# Substitutions in a minibinder against a secretion system sorting domain

An arginine on one strand of the target offers a binder both a positive charge and a long aliphatic stem, amid a surface rich in hydrophobic side chains. It belongs to the secretion system C-terminal sorting domain-containing protein of candidate division Zixibacteria bacterium CG_4_9_14_3_um_filter_46_8.

Target sequence: MKVANTSRPATEVIAERNGIIPSQFGLADAHPNPFNAQTNITFGMPTAGNVNLDIFNLMGQKVATLVNGNMEAGQHTVTWDAANFSSGIYFYKLTAGENTVTKRMALLK

Starting minibinder, 89 residues: MASSSSALSLEDRVDMVFDFLRELYKRNPEAAKKILEQALKQMEEEQLKEFLEFLGEKFKKKPSGDDIAFFILIFNKILSSYRRLRKKR

Backbone model:
């Protein structure tokens, strides 16, 4: 589902940096979680580098890529618009070089 | 699922699902039940079997009293789904 109150389509938006450079590479819990249609995923980059943020379904199949490219140092937030996906459990995996972190989230419509 | 490469093993996915539902059950049991029901609709026999094996190992380690109600709930739901799937043969 799109963001209803402004009619803005719920496209992925590379969120602004928060201005704080984290000391460690990290992936925060998606918020909200569970979520109805959209959720925000925040990750931290202590130094600039290439990063992938991929979404997998319960069967382990990749169903979306939210980030693929070079990101500056700092804290980044991206939105997943899952309006066209089925209710269920999804995994989101952040990869930067040899660092990999995976978390889970639930879509409940 | 033989045709696609997965980033996570079946064992890892089961572990992560169990942990997520356990934590969610503590704060919102009704949401945990609904999400489990949706997840069960997507599971095939092999995934249900892996989940039952995982739960068996967790039981051998004697879950805490705080988790016992959740453990019984999830075990019964998974077992019922597994039995229904096998009976359709």
């Amino acid at each position: 589902m799109k963001v209803a109150n402004t009619s803005r389509p719920a496209t992925e938006v590379i969120a602004e940096r928060n201005g704080i450079i984290p000391s460690q590479f990290g992936l925060a819990d998606a918020h909200p979680n569970p979520f109805n249609a959209q959720t925000n995923i925040t990750f931290g980059m202590p130094t600039a580098g290439n990063v992938n943020l991929d979404i997998f379904n319960l069967m382990g199949q990749k169903v979306a890529t939210l980030v693929n490219g070079n990101m500056e140092a700092g804290q980044h937030t991206v939105t997943w618009d899952a309006a066209n996906f089925s209710s269920g459990i999804y995994f989101y995996k952040l990869t930067a070089g040899e660092n990999t972190v995976t978390k889970r989230m639930a879509l409940l419509k | 699922m033989a045709s696609s490469s997965s980033a996570l093993s079946l064992e890892d996915r089961v572990d992560m699902v169990f942990d997520f539902l356990r934590e969610l059950y503590k704060r919102n049991p009704e949401a945990a039940k609904k999400i489990l029901e949706q997840a069960l609709k997507q599971m095939e026999e092999e995934q249900l079997k892996e989940f039952l094996e995982f739960l068996g190992e967790k039981f051998k380690k004697k879950p805490s009293g705080d988790d016992i109600a959740f453990f019984i709930l999830i075990f019964n739901k998974i077992l019922s789904s597994y039995r229904r799937l096998r009976k359709k043969r």

All structures and outcomes here are computed, not measured. Each round modifies the current lead, initially the starting design. Residues belong to the binder unless labelled as the target's.

## Round 1: V14M, F20E and A39S

In helix 1, Val14 has no steady contact, while Phe20 lies against target Asn33, Arg104 and Ala106. Ala39 in helix 2 grazes target Leu58 and Ile89. The variant roughly matches the lead in silico and is set aside. Glu20 hydrogen-bonds to target Asn33 and forms a salt bridge with target Arg104, perhaps compensating for the lost ring.

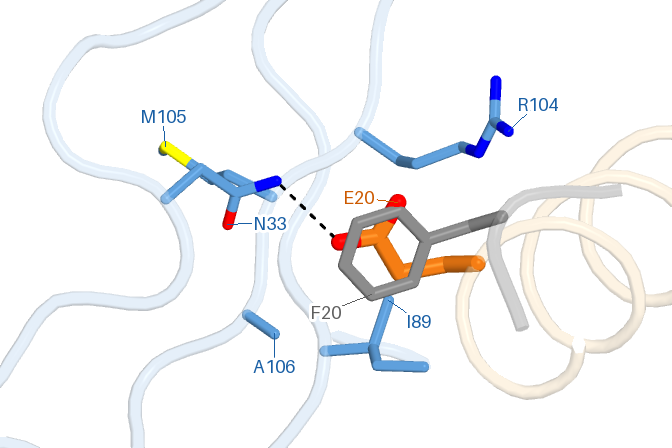
F20E, with the old side chain gray, the new one orange, and target residues including Asn33 and Arg104 blue. Only one of the repeated predictions is pictured each time, with dashes for its possible hydrogen bonds; some don't hold up in repeat predictions, and the text doesn't count them.

## Round 2: R13L and K34R

Arg13 in helix 1 hydrogen-bonds to the backbone of target Leu58 and contacts target Met59, Gly60 and Phe91. Lys34 in helix 2 meets target Leu108. This pair underperforms severely in silico. Arg34 preserves its contact, but Leu13 retains only target Phe91, so the likely cost is the lost hold on the target loop.

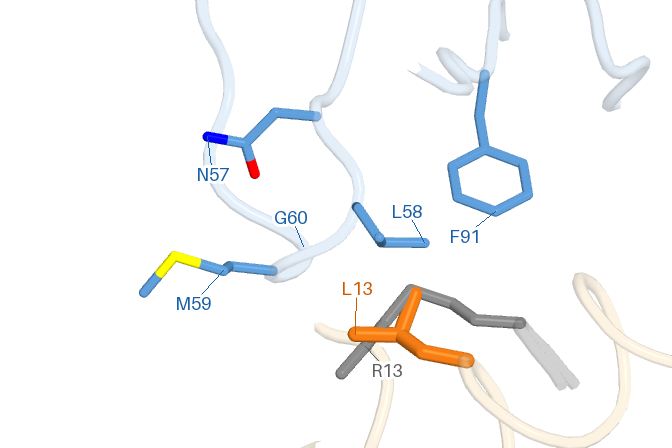
R13L beside target Leu58, Met59, Gly60 and Phe91.

## Round 3: S6G and F20Y

Ser6, in the N-terminal loop, has no stable partner; Phe20 contacts target Asn33, Arg104 and Ala106. The variant outperforms the current lead in silico and replaces it. Tyr20 keeps that packing and adds a hydrogen bond to target Asn33, a plausible benefit of its hydroxyl. Gly6 brushes target Lys93 and may also contribute.

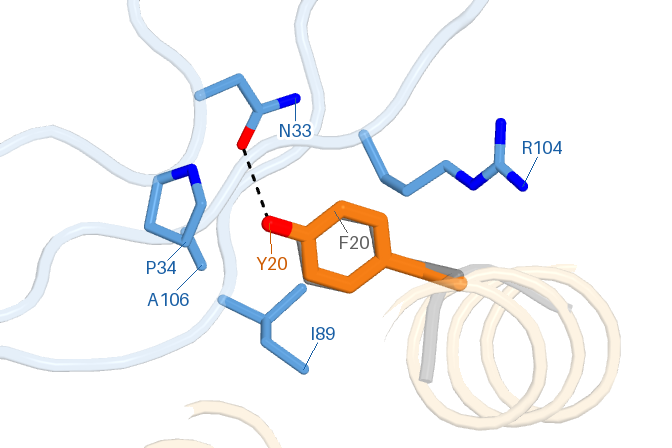
F20Y among target Asn33, Arg104 and Ala106.

## Round 4: A31I and K34R

In helix 2, Ala31 scarcely reaches target Leu108, on which Lys34 rests. Together the substitutions outperform the lead in silico, and both are carried forward. Ile31 and Arg34 each contact that leucine. Fuller hydrophobic coverage may outweigh the loss of Gln42's hydrogen bond to the backbone of target Ser87.

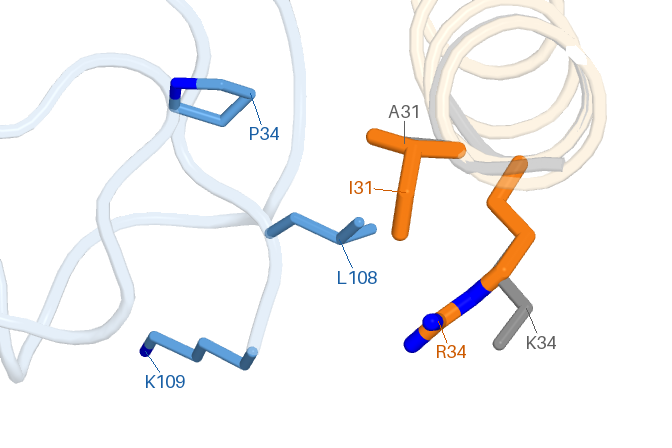
A31I and K34R near target Pro34, Leu108 and Lys109.

## Round 5: S5E and Q47H

Loop residue Ser5 makes no lasting contact, and Gln47 in helix 3 leans on target Met59. In silico, the result underperforms. His47 keeps that contact and Glu5 grazes target Lys93. Target Met59, however, loses a backbone hydrogen bond from Arg13 and packing from Glu44, which may outweigh gains elsewhere.

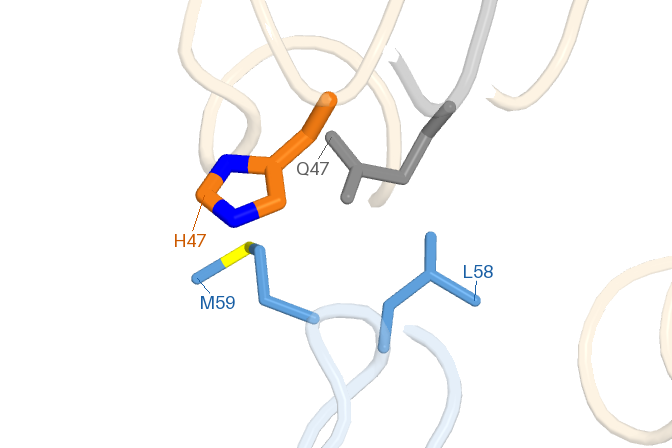
Q47H beside target Leu58 and Met59.

## Round 6: Y20S and L21Y

Tyr20 lies along target Arg104 to Ala106, hydrogen-bonding to the latter's backbone and to target Asn33. Neighbouring Leu21 contacts target Ile89. The variant underperforms by a wide margin in silico. Ser20 meets target Ile89 and bonds to target Arg104, but lacks both of the tyrosine's hydrogen bonds, and Tyr21 finds no steady partner. Reduced packing at both positions probably adds to the cost.

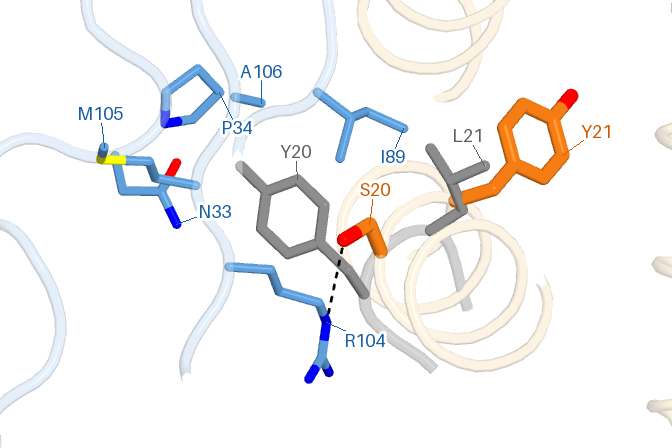
Y20S and L21Y near target Asn33, Ile89, Arg104 and Ala106.

## Round 7: E23D and E44L

Glu23 in helix 1 has no persistent contact, whereas loop residue Glu44 touches target Met59. These substitutions underperform in silico. Neither new residue engages the target, and Arg13 loses its bond to the target Met59 backbone, suggesting a looser hold on that loop.

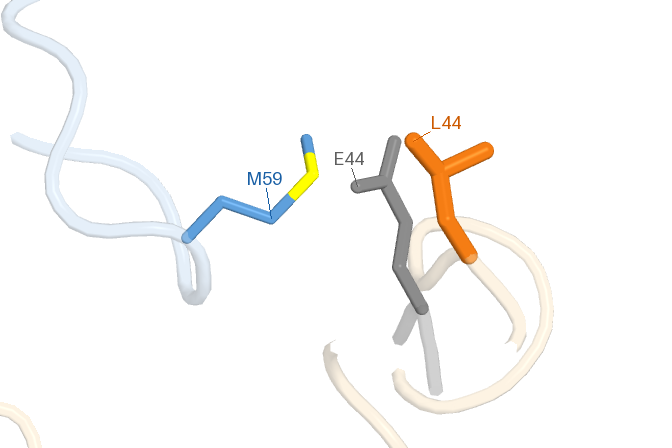
E44L near target Met59.

## Round 8: L8V and M16F

Loop residue Leu8 and Met16 of helix 1 share target Phe91 and Thr102, with Met16 extending to target Lys103 and Arg104. The pair greatly underperforms the lead in silico. Val8 only skims the surface, Phe16 keeps just the shared contacts, and Val17 leaves target Phe91. A shorter side chain and a rigid ring appear to fit this patch poorly together.

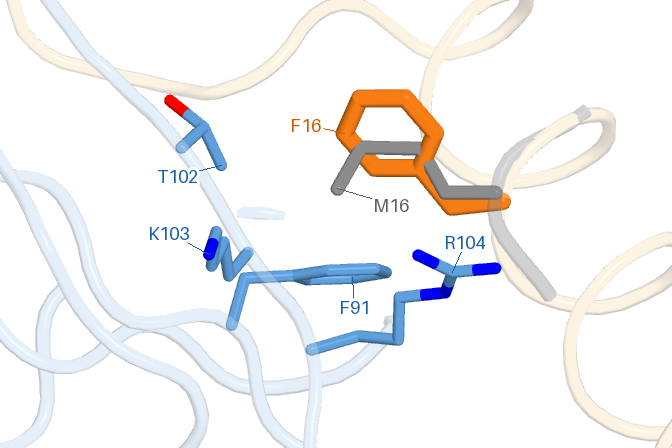
M16F against target Phe91, Thr102, Lys103 and Arg104.

## Round 9: L21V, Q42E and Q47N

Leu21 rests on target Ile89, Gln42 of helix 2 on target Leu58 and Gly88, and Gln47 on target Met59. The combination underperforms in silico. Asn47 keeps its partner, but Val21 hardly reaches its own, and Glu42 shifts to target Ser86. Thinner hydrophobic coverage may be responsible, along with Arg13's lost bond to target Met59.

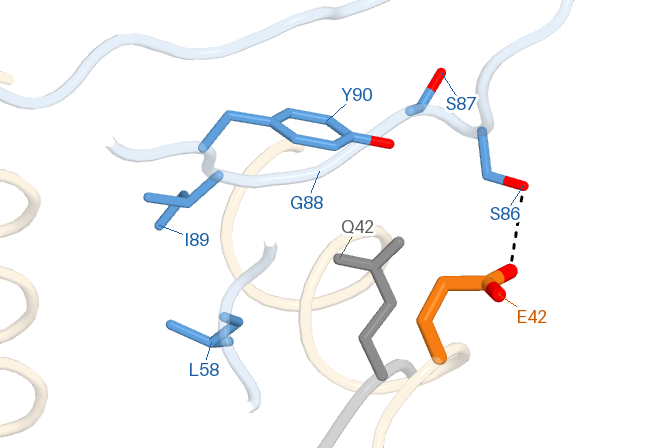
Q42E near target Leu58, Ser86 and Gly88.

## Round 10: L24G and I35N

Leu24 in helix 1 touches target Pro34, while Ile35 in helix 2 nestles among target Pro34, Ile89, Ala106 and Leu108. In silico this variant underperforms drastically. It cannot be placed reliably on the target, so its contacts are unknown. Asparagine probably suits the nonpolar patch badly, and glycine may destabilize helix 1.

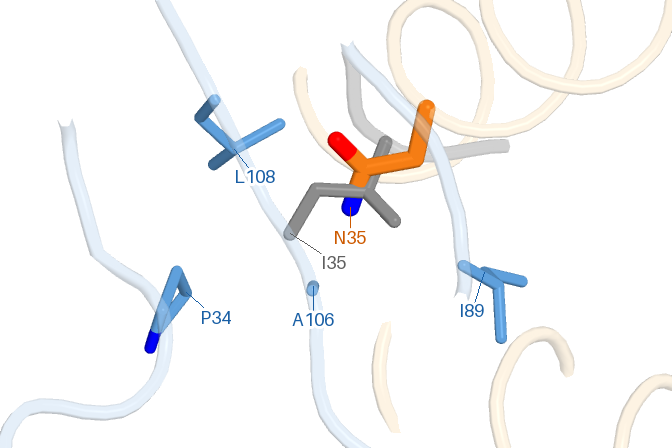
I35N with target Pro34, Ile89, Ala106 and Leu108.

## Round 11: G6Y and A7G

The Gly6 backbone hydrogen-bonds to target Lys93, and Ala7 has no regular partner. Performance in silico is essentially unchanged, so the lead stays. The Tyr6 backbone bonds instead to target Thr102, which Gly7 grazes, suggesting that this loop can trade one attachment for another.

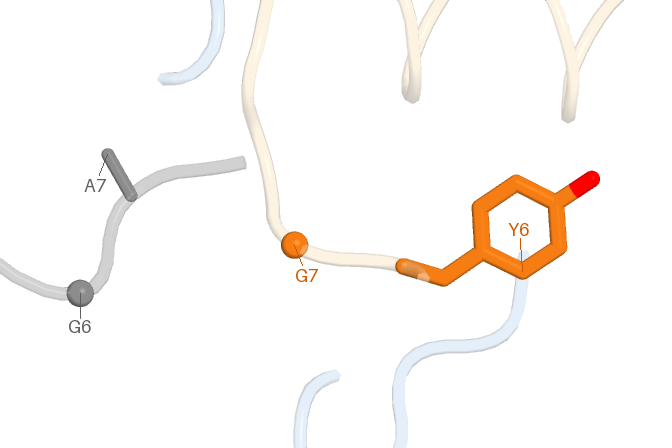
G6Y and A7G, with the old binder overlaid on the new pose and no target residue close enough to draw.

## Round 12: Y20F and Q47R

Tyr20 hydrogen-bonds to target Asn33 and Ala106, and Gln47 contacts target Met59. The variant underperforms the current lead in silico. Arg47 keeps that contact, and Phe20 packs broadly but makes neither bond. This supports a role for the hydroxyl, although Q47R may share the cost.

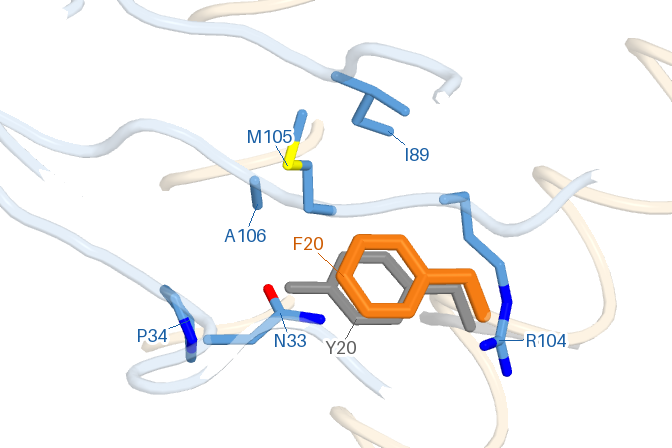
Y20F among target Asn33, Ile89, Arg104 and Ala106.

## Round 13: A7R and Q38N

Ala7 lacks a steady contact; Gln38 in helix 2 meets target Ser87. Together the changes underperform in silico. Arg7 remains unengaged and Asn38 keeps the same partner, so the contacts at these positions do not explain the decline.

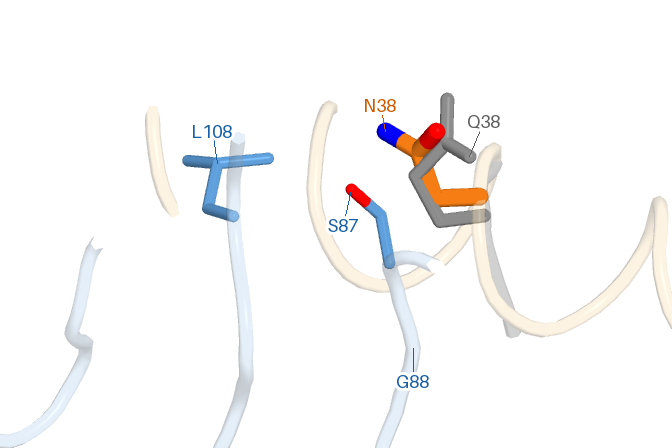
Q38N beside target Ser87, Gly88 and Leu108.

## Round 14: A7G, L8I and Q47F

Ala7 is unengaged, Leu8 lies on target Phe91 and Thr102, and Gln47 touches target Met59. This set outperforms in silico and becomes the current lead. The Gly7 backbone bonds to target Lys93, Ile8 additionally reaches target Phe56, and Phe47 covers target Leu58 and Met59. Wider hydrophobic contact and a more adaptable loop could both help.

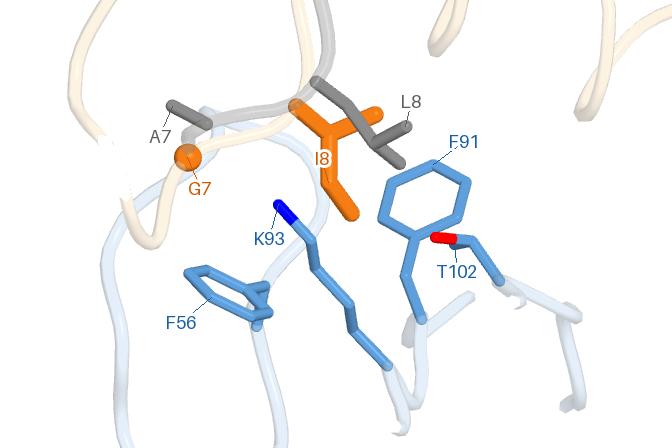
L8I and A7G near target Phe56, Phe91, Lys93 and Thr102.

## Round 15: G7D, I31L and F47L

Gly7 bonds to target Lys93, Ile31 contacts target Leu108, and Phe47 spans target Leu58 and Met59. The variant is about level with the lead in silico and is not adopted. Asp7 only brushes the lysine, Leu31 moves to target Pro34, and Leu47 keeps both partners, suggesting tolerance of hydrophobic exchanges.

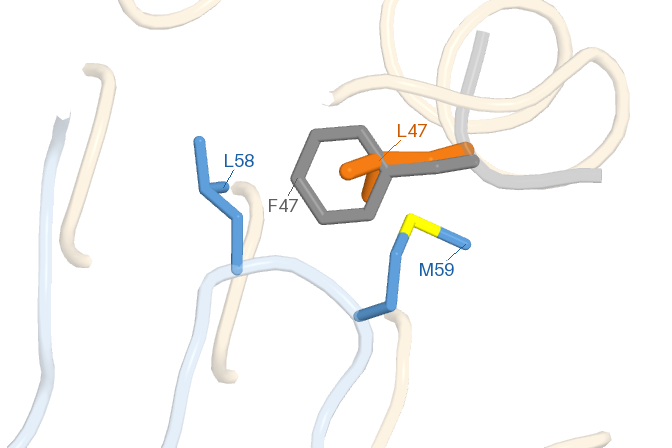
F47L against target Leu58 and Met59.

## Round 16: M43K and E44F

In the loop after helix 2, Met43 contacts target Leu58 and Glu44 contacts target Met59. The pair underperforms heavily in silico, and no dependable binding arrangement emerges. A charge beside the target leucine may be unfavorable, but its effect cannot be separated from that of Phe44.

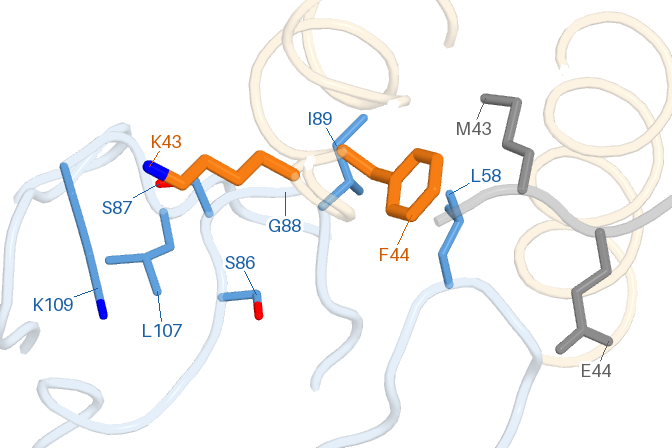
M43K and E44F overlaid on the earlier design's pose, near target Leu58, Ser87 and Ile89.

## The final design

The best design is that of round 14, carrying S6G, A7G, L8I, F20Y, A31I, K34R and Q47F. It far outperforms the starting design in silico, with a confidently predicted interface.

Final sequence: MASSSGGISLEDRVDMVFDYLRELYKRNPEIAKRILEQALKQMEEEFLKEFLEFLGEKFKKKPSGDDIAFFILIFNKILSSYRRLRKKR

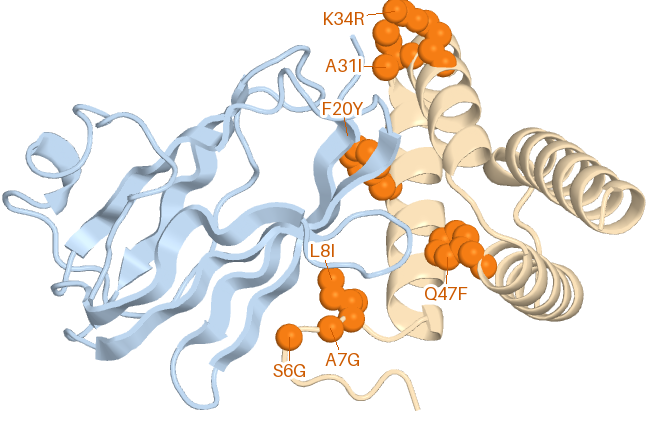
The final complex, with the target pale blue, the binder pale orange and side chains that differ from the start as orange spheres.

## What the target wants from a binder

Because substitutions come in groups, preferences at single positions remain inferences. The predictions favor tyrosine at position 20, combining ring packing with hydrogen bonds to target Asn33 and Ala106, while acidic residues at 19 and 23 pair with target Arg104. They also favor arginine at 13, bonded to the backbone of target Leu58 and Met59.

Around these polar anchors, the favored side chains are hydrophobic. Ile8, Met16 and Val17 cover target Phe91; Leu21 and Ile35 cover target Ile89; Ile31 meets target Leu108; and Met43, with phenylalanine or leucine at 47, covers target Leu58. Positions 6 and 7 can attach through their backbone.

The predictions disfavor designs that shorten the side chains at 8 or 21, put serine at 20 or an aromatic ring at 16 or 21, or remove Arg13. Designs with polar or charged replacements at 35 or 43, or hydrophobic replacements for Glu44, are likewise expected to bind less well.